# Mutating a nanobody against a C_GCAxxG_C_C family protein

The target is a C_GCAxxG_C_C family protein from Bacillota.

Target sequence: MTRMEETEALRARTDVHYNCCQSVLVPFADLCGLDKETAFKLGANFGSGMRHGSTCGAVTGALMVLGLAGKGADEATALMRRFREKNQVLDCANLLRLAKERGEERKCHCDRMVYEAVELLEELLGGE

Starting nanobody, numbered sequentially along its chain: EVQLVESGGGLVQAGGSLRLSCVASGILIRRTWMAWYRQPPGNERDWVATILLGITYYADSVKGRFTVSRDNAKNTLYLQMNSLEPEDTATYYCWDTKNNIWGQGTLVTVSS

The predicted pose of the binder on its target:
């Protein structure tokens, strides 16, 4: 199962809720030296922009993966720049405002953010 | 070059059905994130449905009536619209959300 396939499965679950941060971090737990239960707990308070509309949980989860994979400021900056190029902003509150303006359902929007973050991670971690 | 071409719009009576098509070139539809939007006369473009990988999402106003799907062999995105109402009258656009490419649109008119 690819990391993207695992991410999609987590976002589709109805029995356990995975927030945006958990949904990015858990599929990469092995790369990060974490078991999946620890990764789940670590990301638990980073959904909804750290519960107050700040940096998107998908971005935060991706930054956690980069750090644990031994990547530094260059990769973190590249991830955030590329995310902003596609989405205009990085914070949960403004991302949701833009989604609401185009009528997009919150779940659909948040899933797109998660999948975009996972794709950026794969490109930055090894995809050449 | 990525191009999206919608078709299948037309005039239909309320309660009827239409199937819209969006033929893609320059990308594989099964490997991108596709959406349908619509722009009613005199109004803003508004979200209708999205397909991400294998999961589908629908605006509340179309749930249970519209179905988005893909045909990978034809590289074509579909919107099956059933139980059409006059409020569904709009120009319908497909959007490749990953590459930020829009089609030209196809007009759907639903008469009373």
């Amino acid at each position: 199962m690819t990391r993207m396939e695992e991410t999609e499965a987590l976002r589709a679950r109805t029995d356990v809720h995975y927030n945006c941060c958990q949904s990015v971090l858990v599929p990469f737990a092995d790369l990060c030296g974490l078991d999946k239960e620890t990764a789940f707990k670590l990301g638990a308070n980073f959904g909804s922009g750290m519960r107050h509309g700040s940096t998107c949980g998908a971005v935060t989860g991706a930054l956690m993966v980069l750090g644990l994979a031994g990547k530094g400021a260059d990769e973190a900056t590249a991830l955030m720049r590329r995310f902003r190029e596609k989405n205009q902003v990085l914070d949960c509150a403004n991302l949701l405002r833009l989604a609401k303006e185009r009528g997009e359902e919150r779940k659909c929007h948040c899933d797109r953010m998660v999948y975009e973050a996972v794709e950026l991670l794969e490109e930055l971690l090894g995809g050449e | 070059e990525v191009q999206l071409v919608e078709s299948g719009g037309g005039l239909v009576q309320a309660g009827g059905s239409l199937r819209l098509s969006c033929v893609a070139s320059g990308i594989l539809i099964r490997r991108t994130w596709m959406a349908w939007y619509r722009q009613p006369p005199g109004n803003e473009r508004d979200w209708v449905a999205t397909i991400l990988l294998g999961i589908t999402y629908y605006a509340d106003s179309v749930k249970g009536r519209f179905t988005v799907s893909r045909d990978n062999a034809k590289n074509t995105l579909y919107l099956q619209m059933n139980s059409l109402e006059p409020e569904d009258t709009a120009t319908y656009y497909c959007w490749d959300t990953k590459n930020n490419i829009w089609g030209q649109g196809t007009l759907v008119t639903v008469s009373s």

All structures and binding effects described here are predicted by computer rather than measured in a laboratory.

## Round 1

What happens when I55T makes a side chain in the binder's CDR2 loop smaller and more polar?

Result: Predicted affinity rises, and this variant becomes the baseline, the design to beat. Isoleucine rests against target E8, whereas threonine only grazes it, so the acid may prefer a less greasy neighbour. Binder K98 also gains a backbone hydrogen bond with target K86.

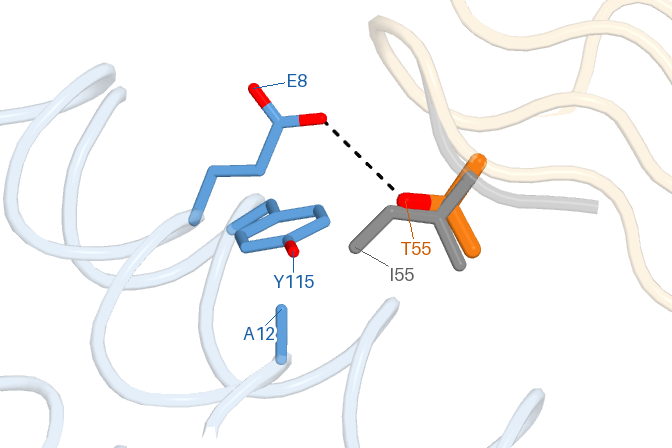
I55T, with the old side chain gray, the new one orange, and target E8, A12 and Y115 blue. Only one of the repeated predictions is pictured each time, with dashes for its possible hydrogen bonds; some don't hold up in repeat predictions, and the text doesn't count them.

## Round 2

How does W33L+G54R+T97S, one mutation in each CDR loop, fare?

Result: It comes out ahead in the prediction, and all three mutations are kept. Tryptophan 33 lies against target Y115, E116 and E119, while leucine meets R112 and Y115. Position 54 retains its backbone hydrogen bond to target E8. Position 97 trades packing against target R112 for hydrogen bonds to E116 and, through the backbone, K86. This round alone cannot divide the credit.

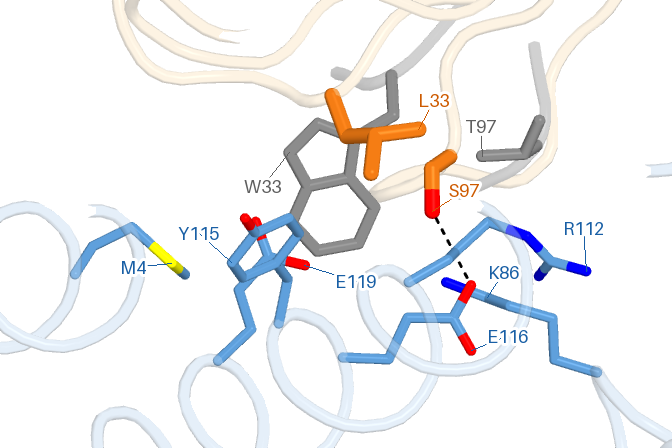
W33L and T97S with target K86, R112, Y115, E116 and E119.

## Round 3

Does L53M, a flexible replacement for leucine in CDR2, make a difference?

Result: Predicted affinity is about the same, so leucine stays. Both side chains touch target M4, E5 and E8, suggesting that either hydrophobic shape fits. A backbone hydrogen bond to E8 disappears, as does binder R31's hydrogen bond to target T2, at little apparent cost.

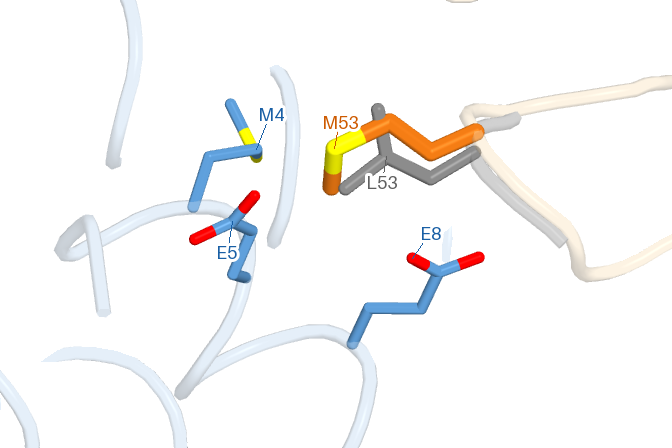
L53M beside target M4, E5 and E8.

## Round 4

What follows when Y57L exchanges a CDR2 tyrosine for leucine?

Result: The design is far less likely to bind, by the model, and is dropped. Tyrosine lies along target K107, C108 and D111 and hydrogen-bonds to D111 and Y115. The leucine variant cannot be placed reliably on the target, plausibly because it lacks both ring and hydroxyl.

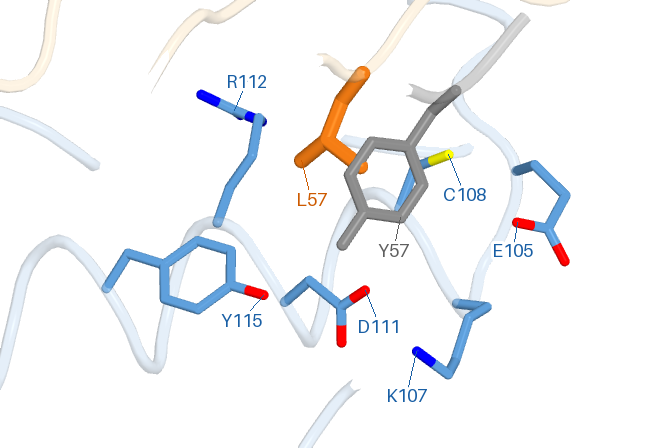
Y57L among target K107, C108, D111 and Y115.

## Round 5

R54N removes a positive charge from CDR2; does that matter?

Result: The prediction is essentially level, and arginine remains. Either residue makes a backbone hydrogen bond to target E8, which may explain the tolerance. Elsewhere, binder L52 and L53 lose some contact with E8, while binder K98 gains bonds to target K86 and E123.

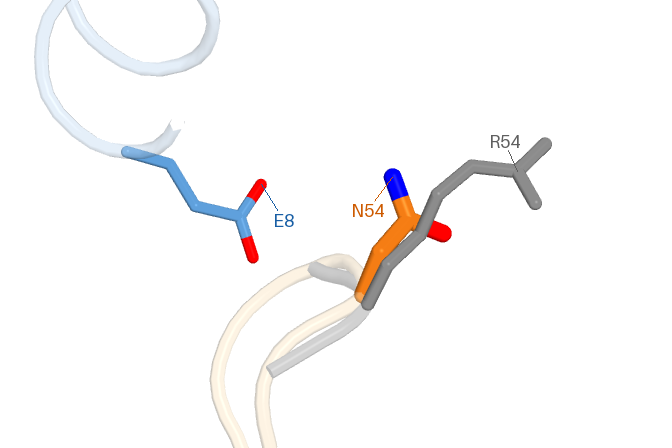
R54N next to target E8.

## Round 6

What does L52R+Y57M+K98H, spanning CDR2 and CDR3, do?

Result: Predicted affinity falls steeply, and the baseline stands. In that baseline, binder L52 touches target E8 and Y115, binder Y57 bonds to target D111 and Y115, and binder K98 leans on target E119. The variant has no dependable bound structure, and no single mutation can be blamed from this round.

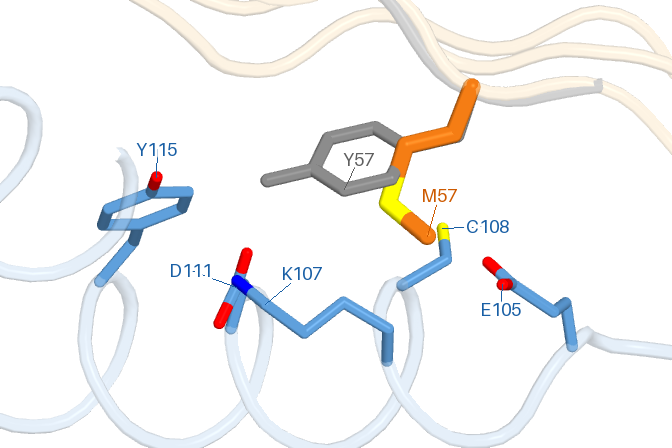
Y57M, laid onto the earlier design's pose, with target K107, C108, D111 and Y115.

## Round 7

How does the target respond to an acid in CDR3, introduced by S97D?

Result: By the model, the design is more likely to bind, and S97D joins the baseline. Serine's hydrogen bond to target E116 gives way to salt bridges with target K86 and R112, while the backbone bond to K86 persists. These attractions seem to outweigh the like charge of nearby E116. Binder W95 also settles against target K86.

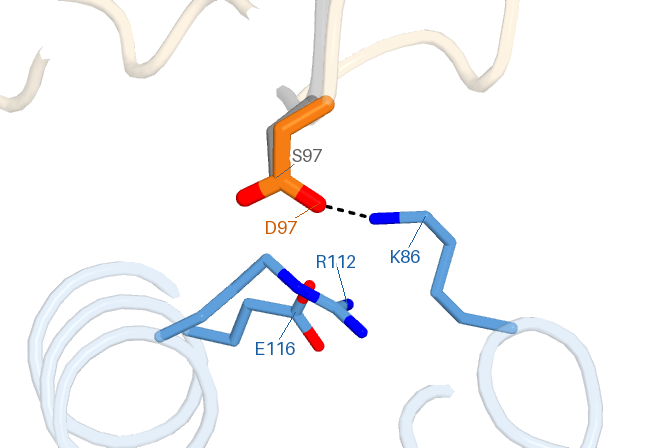
S97D with target K86, R112 and E116.

## Round 8

What if L52G removes a CDR2 side chain altogether?

Result: The variant comes out far behind in the prediction and is discarded. Leucine presses against target Y115, whereas glycine merely brushes E8. Binder T55 also loses its packing and hydrogen bond with target E8. Glycine probably leaves a gap and loosens the loop.

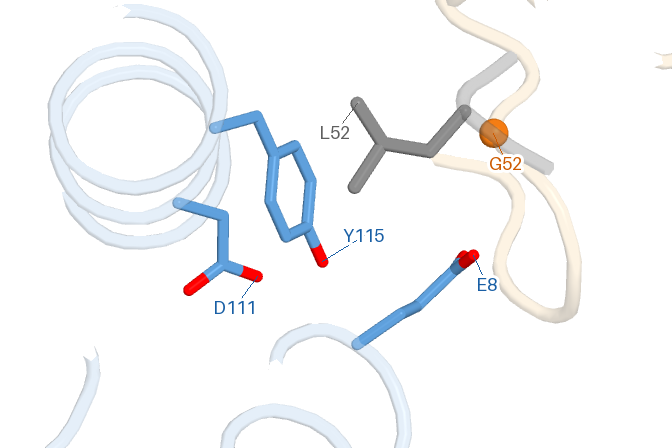
L52G near target E8, D111 and Y115.

## Round 9

Where does L52V+R54I+D97Q, which removes charges from CDR2 and CDR3, leave the design?

Result: It is much less likely to bind, by the model, and nothing is kept. The mutations alter residues that pack against target Y115, hydrogen-bond to E8, and form salt bridges with K86 and R112. With no trustworthy placement of the variant, the contacts cannot say which change matters most.

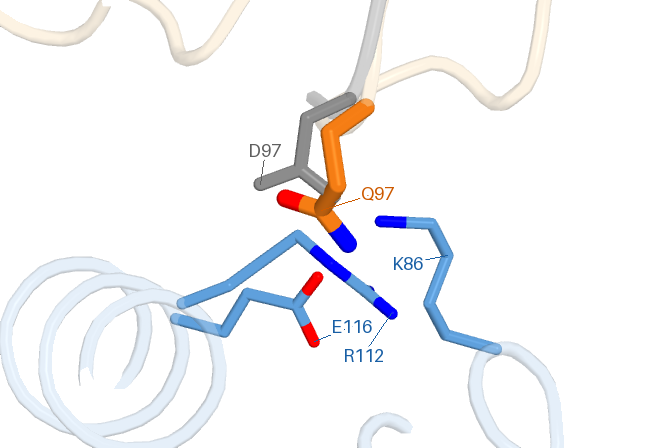
D97Q, laid onto the earlier design's pose, with target K86, R112 and E116.

## Round 10

What comes of placing another acid in CDR3 with W95D?

Result: Predicted affinity falls sharply, so tryptophan stays. Its broad ring rests on target K86 and R112, while the aspartate variant finds no convincing binding position. These long, positive side chains appear to need a surface to lie against here, which a small acid cannot offer.

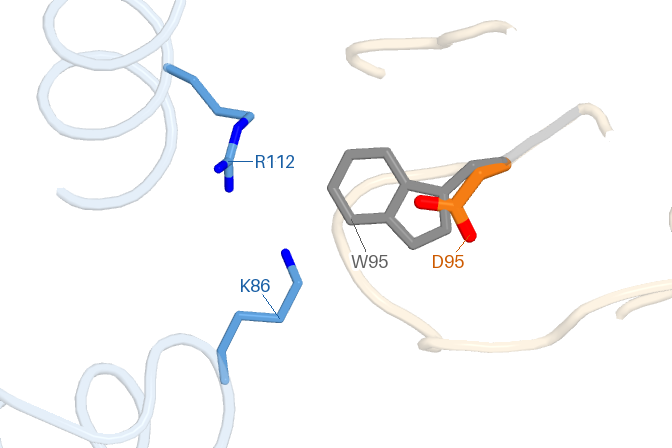
W95D, laid onto the earlier design's pose, with target K86 and R112.

## Round 11

L33W restores the original CDR1 tryptophan; which way does the prediction move?

Result: The reversal comes out behind, and leucine is retained. Tryptophan reaches target M4, E116 and E119 and keeps Y115, but gives up R112. Binder L53, T55 and W95 each lose some packing, although binder L52 and R54 gain some. The larger ring may shift the surrounding fit unfavorably.

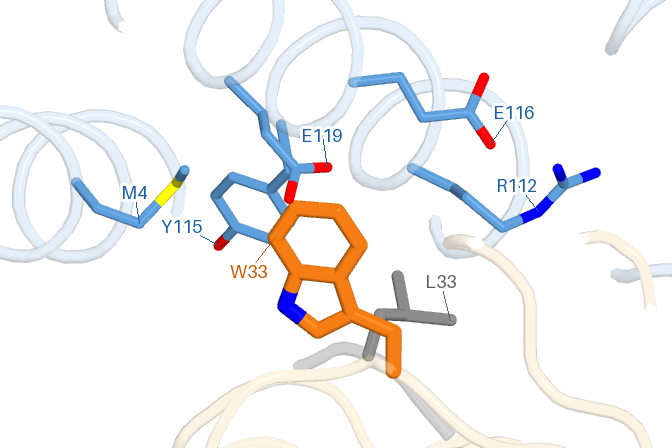
L33W with target M4, R112, Y115, E116 and E119.

## Round 12

What does D97Q, from acid to neutral amide, do by itself?

Result: Predicted affinity falls, and aspartate stays. Glutamine hydrogen-bonds to target E116 and avoids the like-charge encounter, but forfeits the salt bridges with target K86 and R112. As with serine, a neutral hydrogen bond seems worth less here than charge pairing.

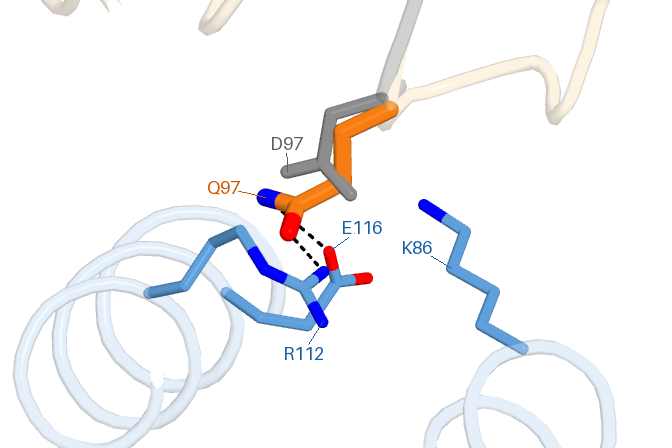
D97Q beside target K86, R112 and E116.

## Round 13

How does R31F+L33I+L53F, adding aromatic rings to CDR1 and CDR2, compare with the baseline?

Result: It comes out behind in the prediction and is set aside. Position 31 has no lasting target contact either way, and isoleucine 33 touches target R112 and Y115 as leucine does. Phenylalanine 53 misses target E5, and binder T55, W95 and D97 lose some packing. The cost could be shared among the mutations.

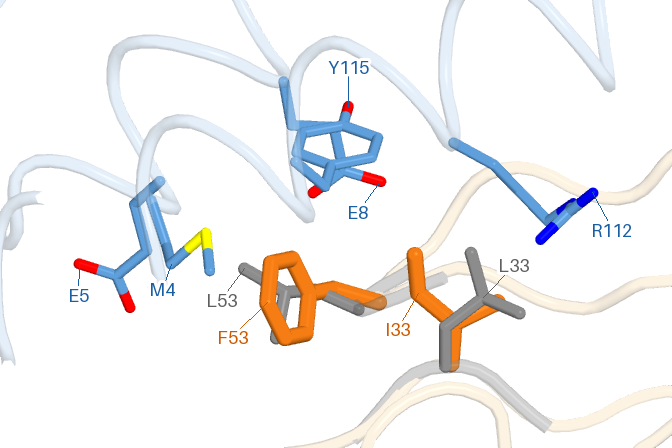
L53F and L33I with target M4, E5, E8, R112 and Y115.

## Round 14

What happens when L52H puts a small polar ring into CDR2?

Result: Predicted affinity rises, and the mutation is carried forward. Where leucine touches only target Y115, histidine also reaches M4 and E8. Binder Y57 regains its hydrogen bond to target Y115, though binder W95 leaves target K86. A flat, polar ring may suit this partly hydrophobic, partly acidic patch.

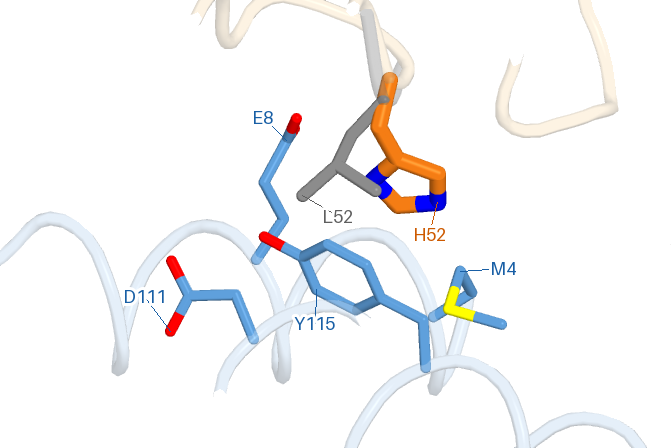
L52H among target M4, E8, D111 and Y115.

## Round 15

How does Y57M, a flexible chain in place of a ring, fare alone?

Result: The model makes it far less likely to bind, so tyrosine remains. Methionine still touches target K107 and C108, but loses the packing against D111 and the hydrogen bonds to D111 and Y115. Hydrophobic contact alone appears insufficient here.

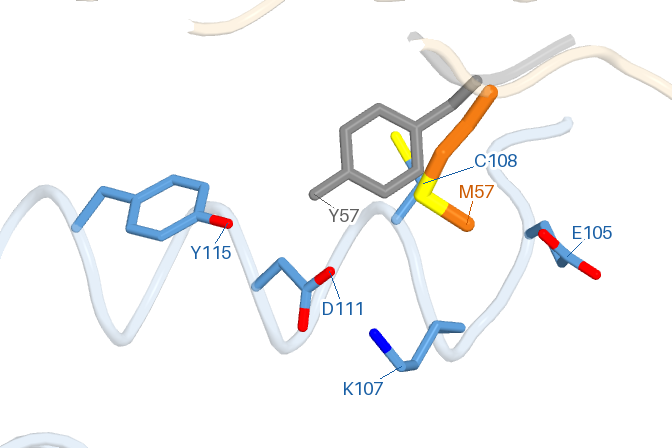
Y57M with target K107, C108, D111 and Y115.

## Round 16

And what of Y57R, which brings a positive charge to the same position?

Result: It comes out far behind in the prediction, leaving the baseline unchanged. Arginine touches target C108 and forms a salt bridge with D111, but loses tyrosine's bond to Y115 and sits near positive K107. The salt bridge seemingly cannot repay that repulsion and the lost fit of tyrosine.

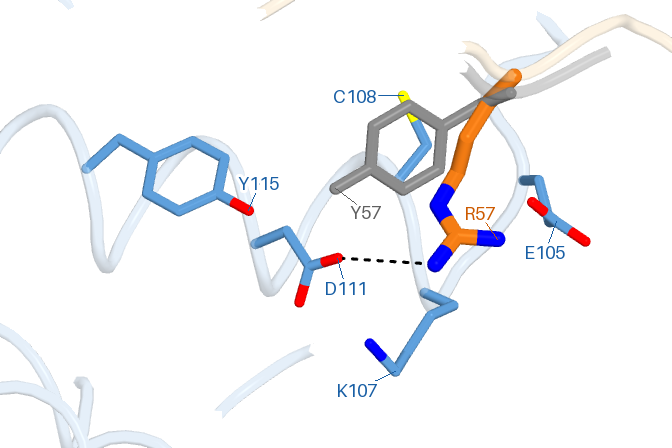
Y57R with target K107, C108, D111 and Y115.

## Round 17

What is the effect of T50S+L53Q+K98L across CDR2 and CDR3?

Result: Predicted affinity falls, and none of the mutations is adopted. Serine 50 only skims target C108, where threonine packs. Glutamine 53 keeps target E8 but loses M4 and E5. Leucine 98 still touches target E119 but cannot make lysine's salt bridges to E119 and E123. Any of these losses could contribute.

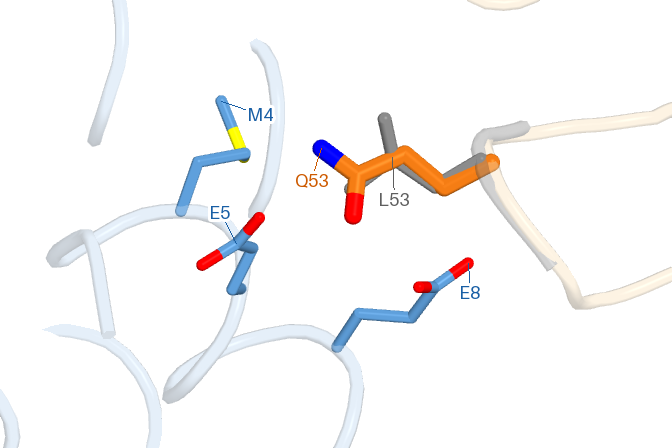
L53Q beside target M4, E5 and E8.

## Round 18

What does L53F do as a single mutation?

Result: Predicted affinity falls a long way, and leucine stays. Phenylalanine keeps target M4 and E8 but loses E5, which both leucine and methionine reach. The rigid ring may fit poorly, though so small a contact change does not fully explain the drop.

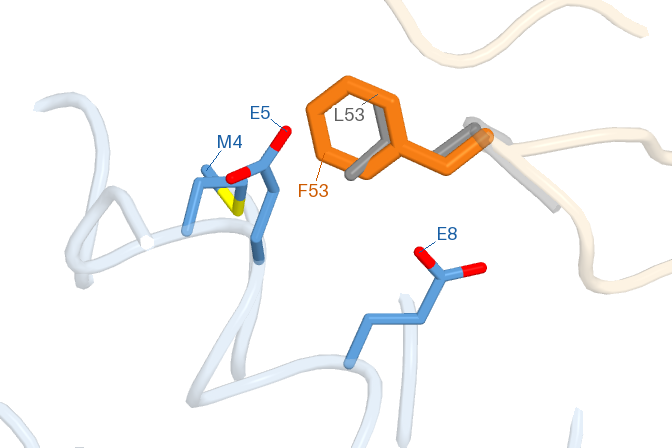
L53F beside target M4, E5 and E8.

## What this target wants

The best design is the baseline from round 14, carrying W33L+L52H+G54R+I55T+T97D. It comes out far ahead of the starting nanobody in the prediction, with a confidently modelled interface.

Final sequence: EVQLVESGGGLVQAGGSLRLSCVASGILIRRTLMAWYRQPPGNERDWVATIHLRTTYYADSVKGRFTVSRDNAKNTLYLQMNSLEPEDTATYYCWDDKNNIWGQGTLVTVSS

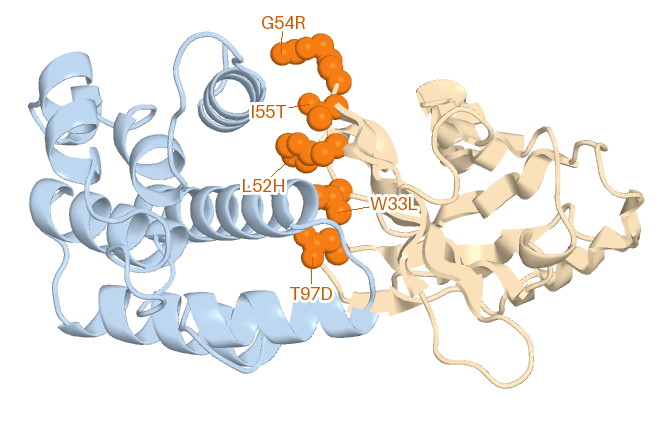
The whole final complex, with the target pale blue, the binder pale orange, and side chains that differ from the start as orange spheres.

In CDR2, the predictions strongly favor tyrosine at binder position 57, lying along target K107, C108 and D111 and hydrogen-bonding to D111 and Y115. Against the target helix bearing M4, E5 and E8, they favor histidine at 52, leucine or methionine at 53, and threonine at 55, which hydrogen-bonds to E8 in the final model. Binder R54 ends up salt-bridged to target E8, although asparagine does about as well on an earlier baseline.

In CDR3, the predictions favor an acid at 97 to pair with target K86 and R112, and tryptophan at 95 to pack against R112. In CDR1, leucine at 33 is preferred to tryptophan beside target R112 and Y115. Binder K98 pairs with target E119 and E123, binder T50 touches target C108, and framework Y37 and W47 cover the target stretch from R102 to C108, but none of these is tested alone.

The changes to avoid, by the model, are leucine, methionine or arginine at 57, glycine at 52, phenylalanine at 53, tryptophan at 33, aspartate at 95, and loss of the charge at 97. A complementary charge is favored where it replaces a small polar residue, as at 97, and disfavored where it displaces a well-seated aromatic ring, as at 57 and 95.